A histidine on a surface loop sits in the middle of the site on this target, a transglycosylase SLT domain-containing protein from an unclassified Sulfurimonas. Aspartates and a leucine share its loop, and tryptophans lie nearby. The binder is a nanobody of 123 residues.

Target sequence, possibly one domain of the protein: MYYGLISQNDIYKAVDRVVECLGGGAAAKMLLLETSAAETDMGDAHDLTWNTGIGLMQFDKIGFDDVKIRTSQAKKQKVKECFGVDIDKVIHTDLRWSPLLSVIFARLKYLLVPNAIPNTIGGRAEYWKRWYNSSLGKGTPEHYLAMAQKNNLIA

Starting nanobody: QVQLQESGGGLVQAGDSLRLSCAASGRTSGIVGMGWFRQAPGKEREFVAASIEKNEYADSVKGRFTISRNNAKNTVYLQMNSLKPEDTAVYYCVAFKPRSDSYFPSRYVTAYWGQGTQVTVSS

Folding the sequences together gives this model.
């Protein structure tokens, strides 16, 4: 669970709200849930040293800045309308304690990827490895699958 | 593994102060940080303050709340000044310890939570 007491249901609610606002349907919902499992055991694994990433979705500074720079003004305005959040005013460390902000930024990061989100979990594991946990990350598609299974995300 | 016991909650008037305490017991060796979250009725649990390497605060409580720790006693405190009705919530203590599994690097921690203490601020 996120910080031990935030249930998986709270992450599901945040993901539902973000996908309702920013689109992507069932595939985007599953990708975001599975990403949270792979990055932080759905919030139960906390990297308090801040070495590589911050918060539920383990955003590093480079990825955080890239989202702020490359996200369109239309999408930034839509985030403001849906959540009351001004993306331009968010600082990297705000993601540490806000699962909603973490999921917003994760969805925006995936929206910068031109390739469609795969409909199979195996495809999403490769997609996450290539586009989210990429160049210097130590995660593997096998880790993604194992964490999804551990967190009951595989039917 | 770790048991947390909060104390110091209660009913107060707006503008008053309260001091929360939380003592950790059980397998307390390796606790690397402690903190406070709160949950108002119908709302998500939200961060209030944490003491790890340094003290961190939610924007809504900066300047009014102060976190402190006694590491020898595995106890964290939250001094809450200038209380407002919107501070009304159940306040939960949290303690962080390194994970023992192989799914994540050893720098990752897991959280242990208390049962919570009610703080009610009337206008």
């Amino acid at each position: 669970m996120y910080y031990g007491l935030i249930s998986q249901n709270d992450i599901y609610k945040a993901v539902d709200r973000v996908v309702e606002c920013l689109g992507g349907g069932a595939a985007a919902k599953m990708l975001l849930l599975e990403t949270s499992a792979a990055e932080t055991d759905m919030g139960d694994a906390h990297d308090l040293t801040w070495n590589t990433g911050i918060g539920l979705m383990q955003f590093d500074k480079i990825g955080f800045d890239d989202v702020k720079i490359r996200t369109s003004q239309a999408k930034k305005q839509k985030v403001k309308e849906c959540f009351g959040v001004d993306i331009d005013k968010v600082i990297h460390t705000d993601l540490r304690w806000s699962p909603l902000l973490s999921v917003i930024f994760a969805r925006l990061k995936y929206l910068l990827v031109p390739n469609a989100i795969p409909n199979t979990i195996g495809g999403r594991a490769e997609y996450w490895k290539r586009w989210y946990n990429s160049s210097l990350g130590k995660g593997t598609p096998e880790h993604y699958l194992a964490m999804a299974q551990k967190n009951n995300l595989i039917a | 593994q770790v048991q947390l016991q909060e104390s110091g909650g209660g009913l107060v008037q707006a503008g008053d102060s309260l001091r929360l305490s939380c003592a950790a017991s059980g397998r307390t060796s390796g606790i690397v940080g402690m903190g406070w979250f709160r949950q108002a009725p119908g709302k998500e649990r939200e961060f209030v303050a944490a003491s790890i390497e340094k003290n961190e605060y939610a924007d809504s409580v900066k300047g009014r709340f102060t976190i402190s720790r006694n590491n020898a006693k595995n106890t964290v405190y939250l001094q809450m000044n200038s209380l407002k009705p919107e501070d009304t919530a159940v306040y939960y203590c949290v303690a962080f310890k390194p994970r023992s599994d192989s799914y994540f690097p050893s720098r990752y921690v897991t959280a242990y939570w208390g049962q919570g203490t009610q703080v009610t601020v009337s206008s």

Numbering is sequential along each chain and follows no antibody scheme. Every structure here is predicted, and every effect comes from comparing modelled interfaces, with nothing measured.

At the start, the binder's CDR3 lies along the target loop that carries His46, while its CDR2 and framework meet the target's Leu48 and Trp97. Swaps are always in the binder, and each trial builds on, and is compared with, the best design so far.

Trial 1 is Arg107→Lys/Thr110→Ser. In CDR3, Arg107 forms a salt bridge with the target's Asp47, hydrogen-bonds to Thr52 and rests against Thr49, while Thr110 hydrogen-bonds to the target's Asp44. Should the binder carry this pair, its predicted affinity will fall. The model finds no reliable placement for it, so there are no new contacts to read. Lysine keeps the charge but lacks arginine's spread of hydrogen-bond donors, and serine drops a methyl group; either could matter.

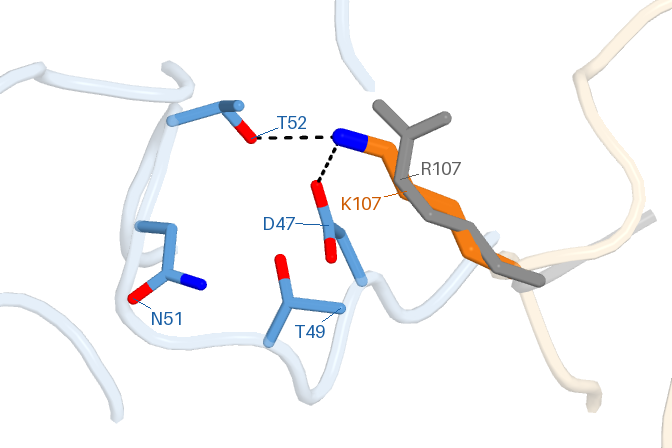
Arg107→Lys near the target's Asp47, Thr49 and Thr52, with the old side chain gray, the new one orange and target residues blue. Here and below, any dashes link polar atoms that lie close in one sampled model; the description keeps to bonds found in a majority of the models.

Trial 2 is Glu56→Leu/Tyr103→Ser/Phe104→Tyr/Val109→Ile. Glu56, in CDR2, pairs with the target's Arg96 and hydrogen-bonds to Trp97. In CDR3, Tyr103 lies against the target's Met147 and Lys150, Phe104 nestles among its residues 38 to 41, Ala45, His143 and Met147, and Val109 meets His46 and Leu48. Binding with these swaps is predicted to worsen greatly, and the docking becomes uncertain. Losing the carboxylate at 56 is one plausible cause, but the swaps cannot be separated.

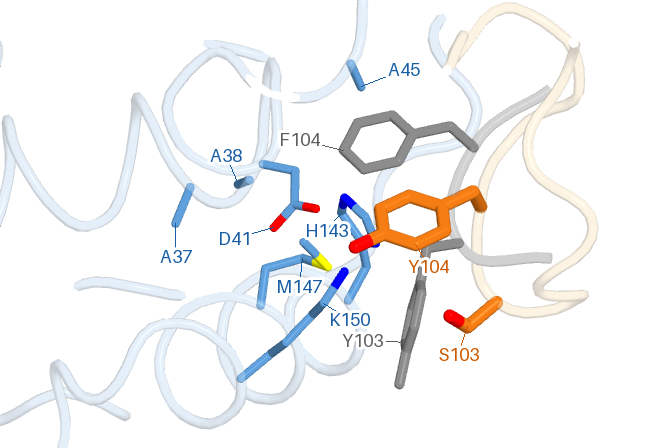
Phe104→Tyr and Tyr103→Ser, with the target's Ala38, Asp41, Ala45, His143, Met147 and Lys150.

Trial 3 is Ala50→Tyr/Ile52→Tyr/Phe96→Ile/Tyr108→Ile. In CDR2, Ala50 grazes the target's Trp97 and Ile52 touches its Leu48. In CDR3, Phe96 sits against the target's His46, Leu48 and Trp97, and Tyr108 covers Ala45 through Asp47 and hydrogen-bonds to Gln58. For predicted binding, this set is strongly detrimental. No trustworthy complex emerges. Adding bulk in CDR2 while removing rings from CDR3 may spoil the shape match in several places.

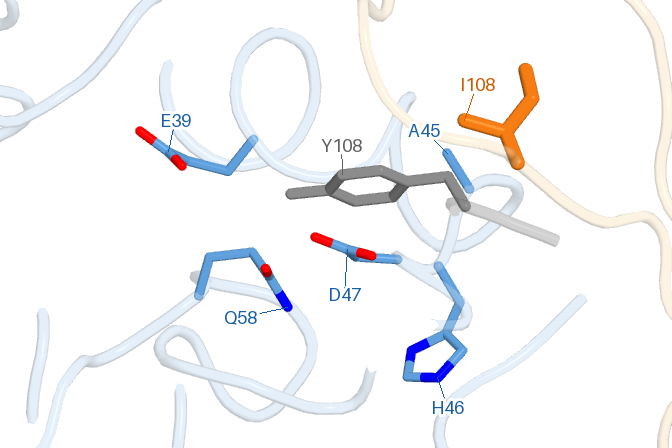
Tyr108→Ile beside the target's Ala45, His46, Asp47 and Gln58.

Trial 4 is Phe96→Leu/Tyr108→Met, replacing the aromatic side chains that both touch the target's His46. Introducing the pair lowers the predicted affinity. Again the binder's position is unresolved. Both replacements are hydrophobic but lack a flat face, and this trial alone cannot say which ring is missed.

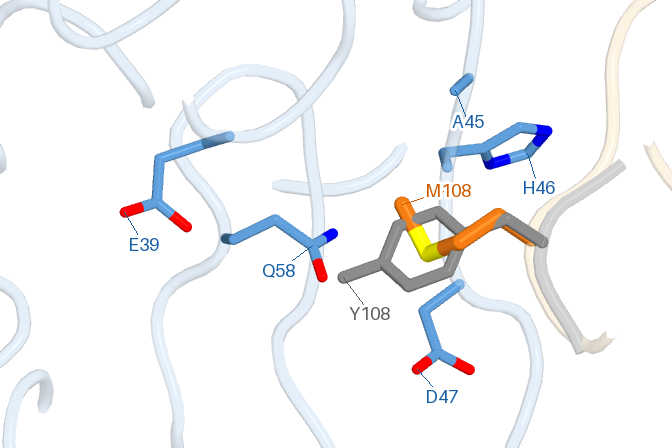
Tyr108→Met, from the double swap, near the target's Ala45, His46, Asp47 and Gln58.

Trial 5 is Tyr108→Met alone, removing the ring that lies on the target's loop and its hydrogen bond to Gln58. Should the binder carry this swap, its affinity is expected to hold about steady. Methionine still covers the target's Ala45, His46 and Asp47, so that packing seems to matter more than the hydrogen bond. By comparison, the loss in trial 4 points to Phe96→Leu, at least alongside methionine. The starting design remains the best so far.

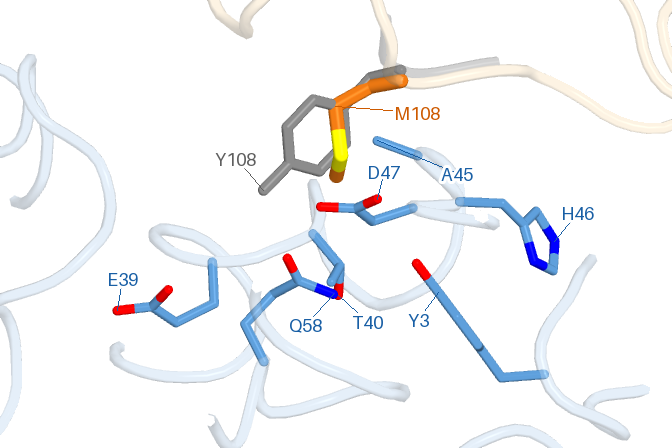
Tyr108→Met on its own, with the target's Thr40, Ala45, His46, Asp47 and Gln58.

Trial 6 is Ile52→Leu/Phe96→Trp/Tyr103→Leu/Tyr108→Met. The old residues touch, respectively, the target's Leu48, its His46–Leu48–Trp97 cluster, its Met147 and Lys150, and the stretch around His46. Binding with these swaps improves in the model, and all four are carried forward. The binder's Trp96 keeps the contacts of phenylalanine and adds a hydrogen bond to His46. Leu52 only brushes the target's Leu48, Leu103 rests on Lys150, and Met108 lies as in trial 5. The indole, a broad ring with a hydrogen-bond donor, is an appealing explanation, though no variant isolates it.

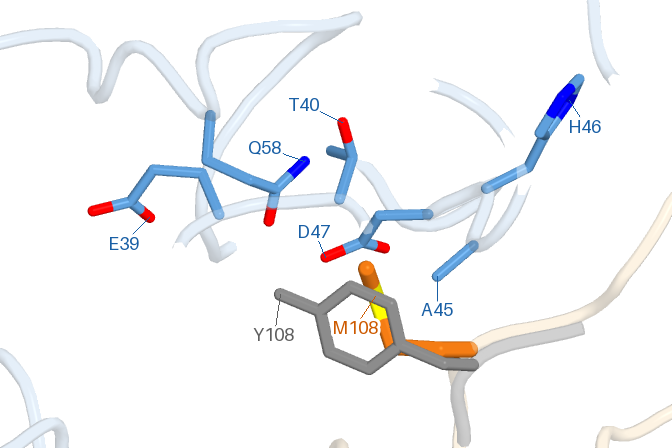
Tyr108→Met, one of four swaps, against the target's Thr40, Ala45, His46, Asp47 and Gln58.

Trial 7 is Phe104→Leu. The phenyl ring has been lodged between the target's residues 38 to 41, Ala45, and the helix bearing His143 and Met147. For predicted binding, the swap is beneficial, and it joins the best design so far. Leucine keeps only the contact with the target's Thr40. Elsewhere, the binder's Arg107 and Met108 now reach Gln58 and its framework Arg45 meets Gly4, while Arg99 and Thr110 each give up a hydrogen bond to the target's Asp44. A smaller side chain may let CDR3 settle differently, but the contacts do not clearly explain the gain.

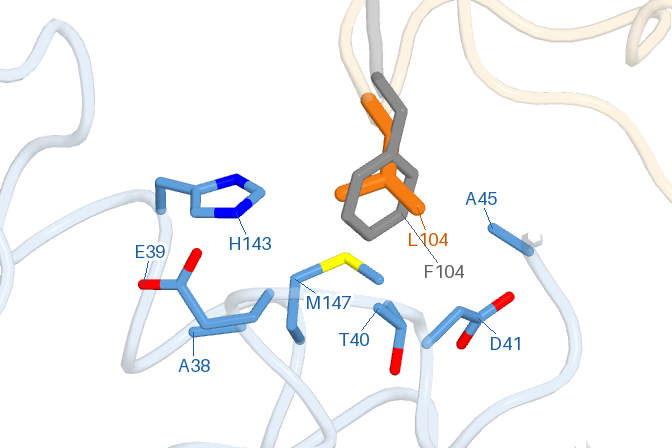
Phe104→Leu among the target's Ala38, Glu39, Thr40, Asp41, Ala45, His143 and Met147.

Trial 8 is Leu103→Arg, at a position that in the current model leans on the target's Met147 and Lys150. Introducing arginine leaves the predicted affinity about unchanged, and leucine stays. The new side chain keeps both contacts, presumably through its aliphatic stem, while bringing a positive charge near Lys150. This spot may be open enough for water to soften the repulsion.

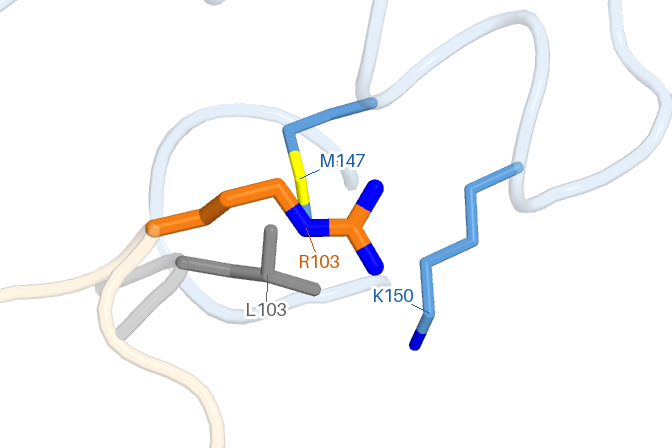
Leu103→Arg next to the target's Met147 and Lys150.

Trial 9 is Glu56→Ile/Trp96→Ser. Glu56 now lies against the target's Trp50 and hydrogen-bonds to Trp97, while the binder's Trp96 spans His46, Leu48 and Trp97. Should the binder carry both swaps, its predicted affinity will fall sharply. The model cannot place this variant with confidence. Serine would probably leave a hollow where the indole sat, and isoleucine's side chain cannot accept a hydrogen bond, so either could be responsible.

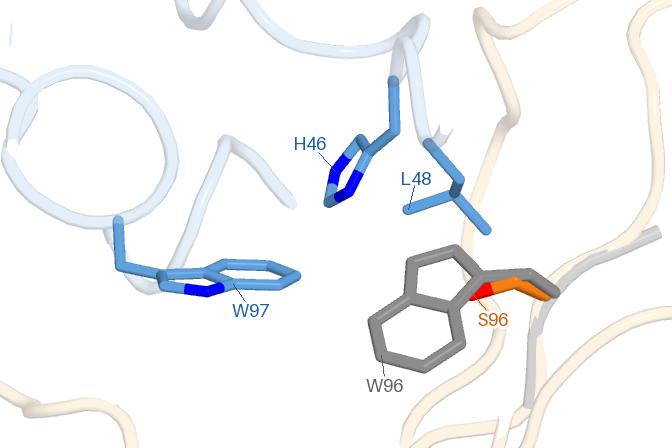
Trp96→Ser, with the variant laid onto the earlier design's pose, near the target's His46, Leu48 and Trp97.

Trial 10 is Val109→Phe. Valine makes a backbone-to-backbone hydrogen bond with the target's His46 and nestles against His46 and Leu48. Binding with phenylalanine is predicted to worsen. The backbone bond and the Leu48 contact survive, but the packing against His46 goes. A ring is probably too large to tuck in where the compact valine does.

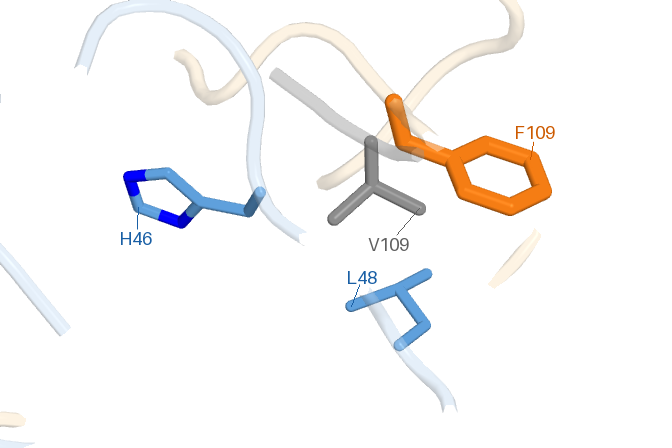
Val109→Phe beside the target's His46 and Leu48.

Trial 11 is Met108→Leu. Methionine by now touches the target's Thr40 and Gln58 as well as Ala45, His46 and Asp47. For predicted binding, leucine is detrimental. It keeps the loop contacts but loses Thr40 and Gln58, and a new hydrogen bond from the binder's Glu56 to the target's Trp50 does not make up the difference. Reach seems to count here, since both tyrosine and methionine extend farther than leucine.

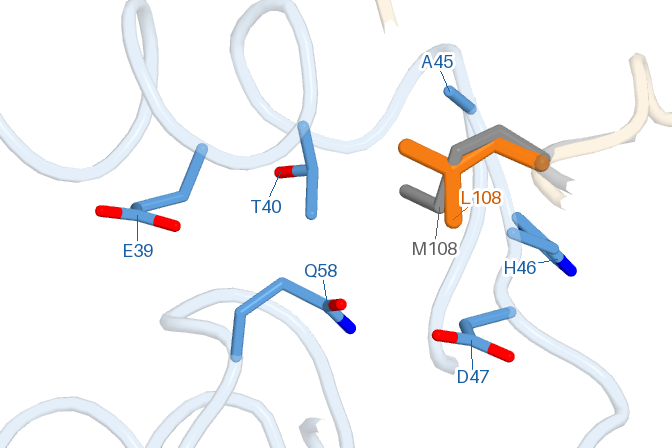
Met108→Leu with the target's Thr40, Ala45, His46, Asp47 and Gln58.

Trial 12 is Glu56→Tyr, changing only the CDR2 residue that contacts the target's Trp50 and Trp97. Introducing tyrosine greatly decreases the predicted affinity. No dependable binding geometry remains. The carboxylate probably suits this spot because it can accept a hydrogen bond from tryptophan and sits near the target's positive Arg96, whereas tyrosine is neutral and bulkier. That also fits trials 2 and 9, which both removed it.

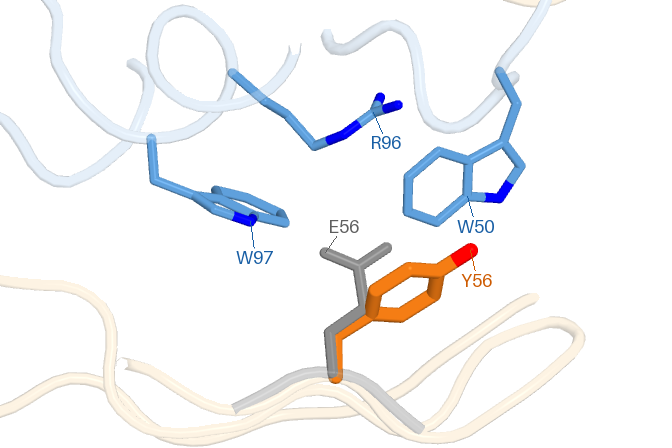
Glu56→Tyr, with the variant laid onto the earlier design's pose, near the target's Trp50, Arg96 and Trp97.

Trial 13 is Leu104→Ser, where leucine's steady partner is the target's Thr40. Should the binder carry serine, its affinity is expected to fall steeply. The predicted complex becomes unreliable. Read with trial 7, this suggests that the position needs a hydrophobic side chain of moderate size, and that a short contact list need not mean a dispensable residue.

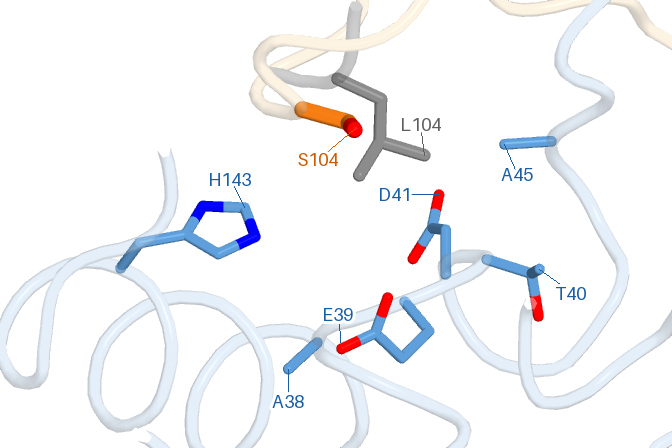
Leu104→Ser among the target's Ala38, Glu39, Thr40, Asp41, Ala45 and His143.

Trial 14 is Met108→Pro, replacing the side chain that stretches from the target's Thr40 across the His46 loop to Gln58. Binding with proline worsens in the model. The binder shifts on the target, and proline merely skims the target's Asp44. The binder's Trp96 loses His46 altogether, although its Glu56 regains the salt bridge to the target's Arg96. Proline is short and constrains the backbone, so it likely both removes packing and reshapes CDR3.

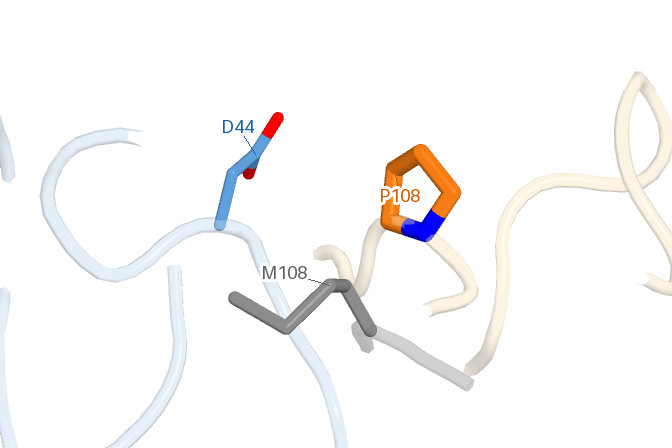
Met108→Pro near the target's Asp44, with the old binder laid onto the new pose.

Trial 15 is Leu52→Phe/Tyr112→Lys. Leu52 makes only glancing contact with the target's Leu48, and Tyr112, in CDR3, has no consistent partner. For predicted binding, the pair is beneficial, and both swaps are kept. Phe52 packs against the target's Leu48, Trp50 and Trp97, while Lys112 stays off the interface. Nearby, the binder's Lys54 meets Trp50 and its Glu56 pairs with Arg96, though its Glu44 comes close to the like-charged Asp10 of the target. A ring filling the aromatic corner is the likelier source of the gain, but neither swap is tested alone.

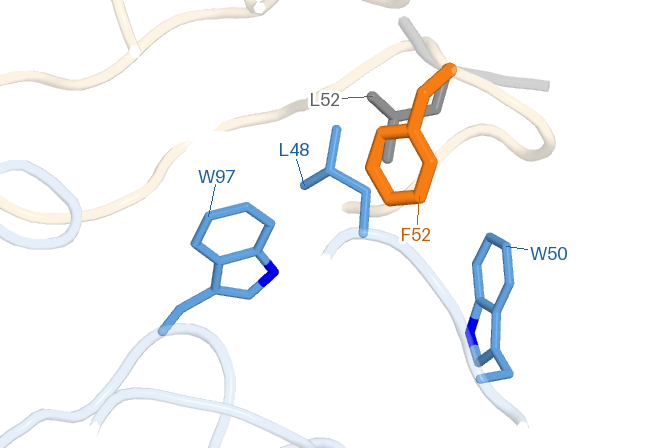
Leu52→Phe with the target's Leu48, Trp50 and Trp97.

Trial 16 is Phe52→Val/Arg107→Leu. Phe52 occupies that corner, and Arg107 forms a salt bridge with the target's Asp47 and hydrogen bonds with Thr52 and Gln58. Introducing these swaps decreases the predicted affinity markedly. The model no longer settles on a convincing complex. Valine offers less surface and leucine none of arginine's polar bonds, and their shares of the loss are unknown.

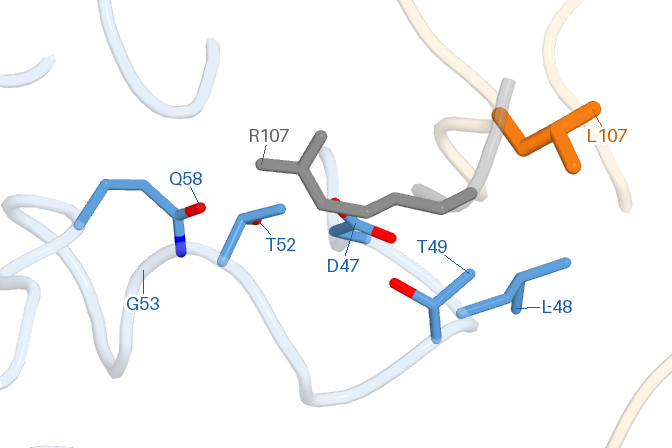
Arg107→Leu near the target's Asp47, Thr49, Thr52 and Gln58.

The best design overall is that of trial 15, which differs from the start by Ile52→Phe/Phe96→Trp/Tyr103→Leu/Phe104→Leu/Tyr108→Met/Tyr112→Lys. It is predicted to bind far better than the starting nanobody, with moderate confidence in the modelled interface.

Final nanobody: QVQLQESGGGLVQAGDSLRLSCAASGRTSGIVGMGWFRQAPGKEREFVAASFEKNEYADSVKGRFTISRNNAKNTVYLQMNSLKPEDTAVYYCVAWKPRSDSLLPSRMVTAKWGQGTQVTVSS

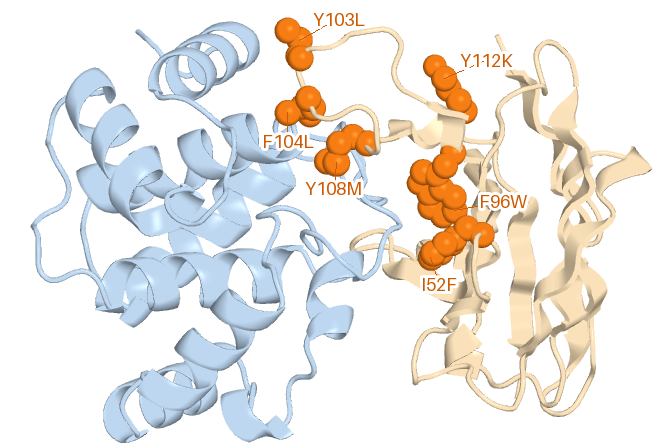
The whole final complex, with the target pale blue, the binder pale orange and the side chains that differ from the start as orange spheres.

The predictions favor a binder that covers the target's His46, Leu48, Trp50 and Trp97 with aromatic side chains: tryptophan at binder position 96 and phenylalanine at 52, although both arrive with other swaps. Along CDR3 they favor a compact valine at 109, a long methionine or the original tyrosine at 108, and a medium-sized hydrophobic leucine at 104. Position 103 accepts leucine or arginine about equally.

Around this packing, the favored design keeps Glu56 facing the target's Arg96 and tryptophans, and Arg107 facing its Asp47, Thr52 and Gln58, though the arginine is never changed alone. The binder's Arg99, never varied, pairs with the target's Asp41 and Asp44. The predictions argue against giving up the carboxylate at 56 or the ring at 96, and against serine at 104, leucine or proline at 108, and a bulky ring at 109.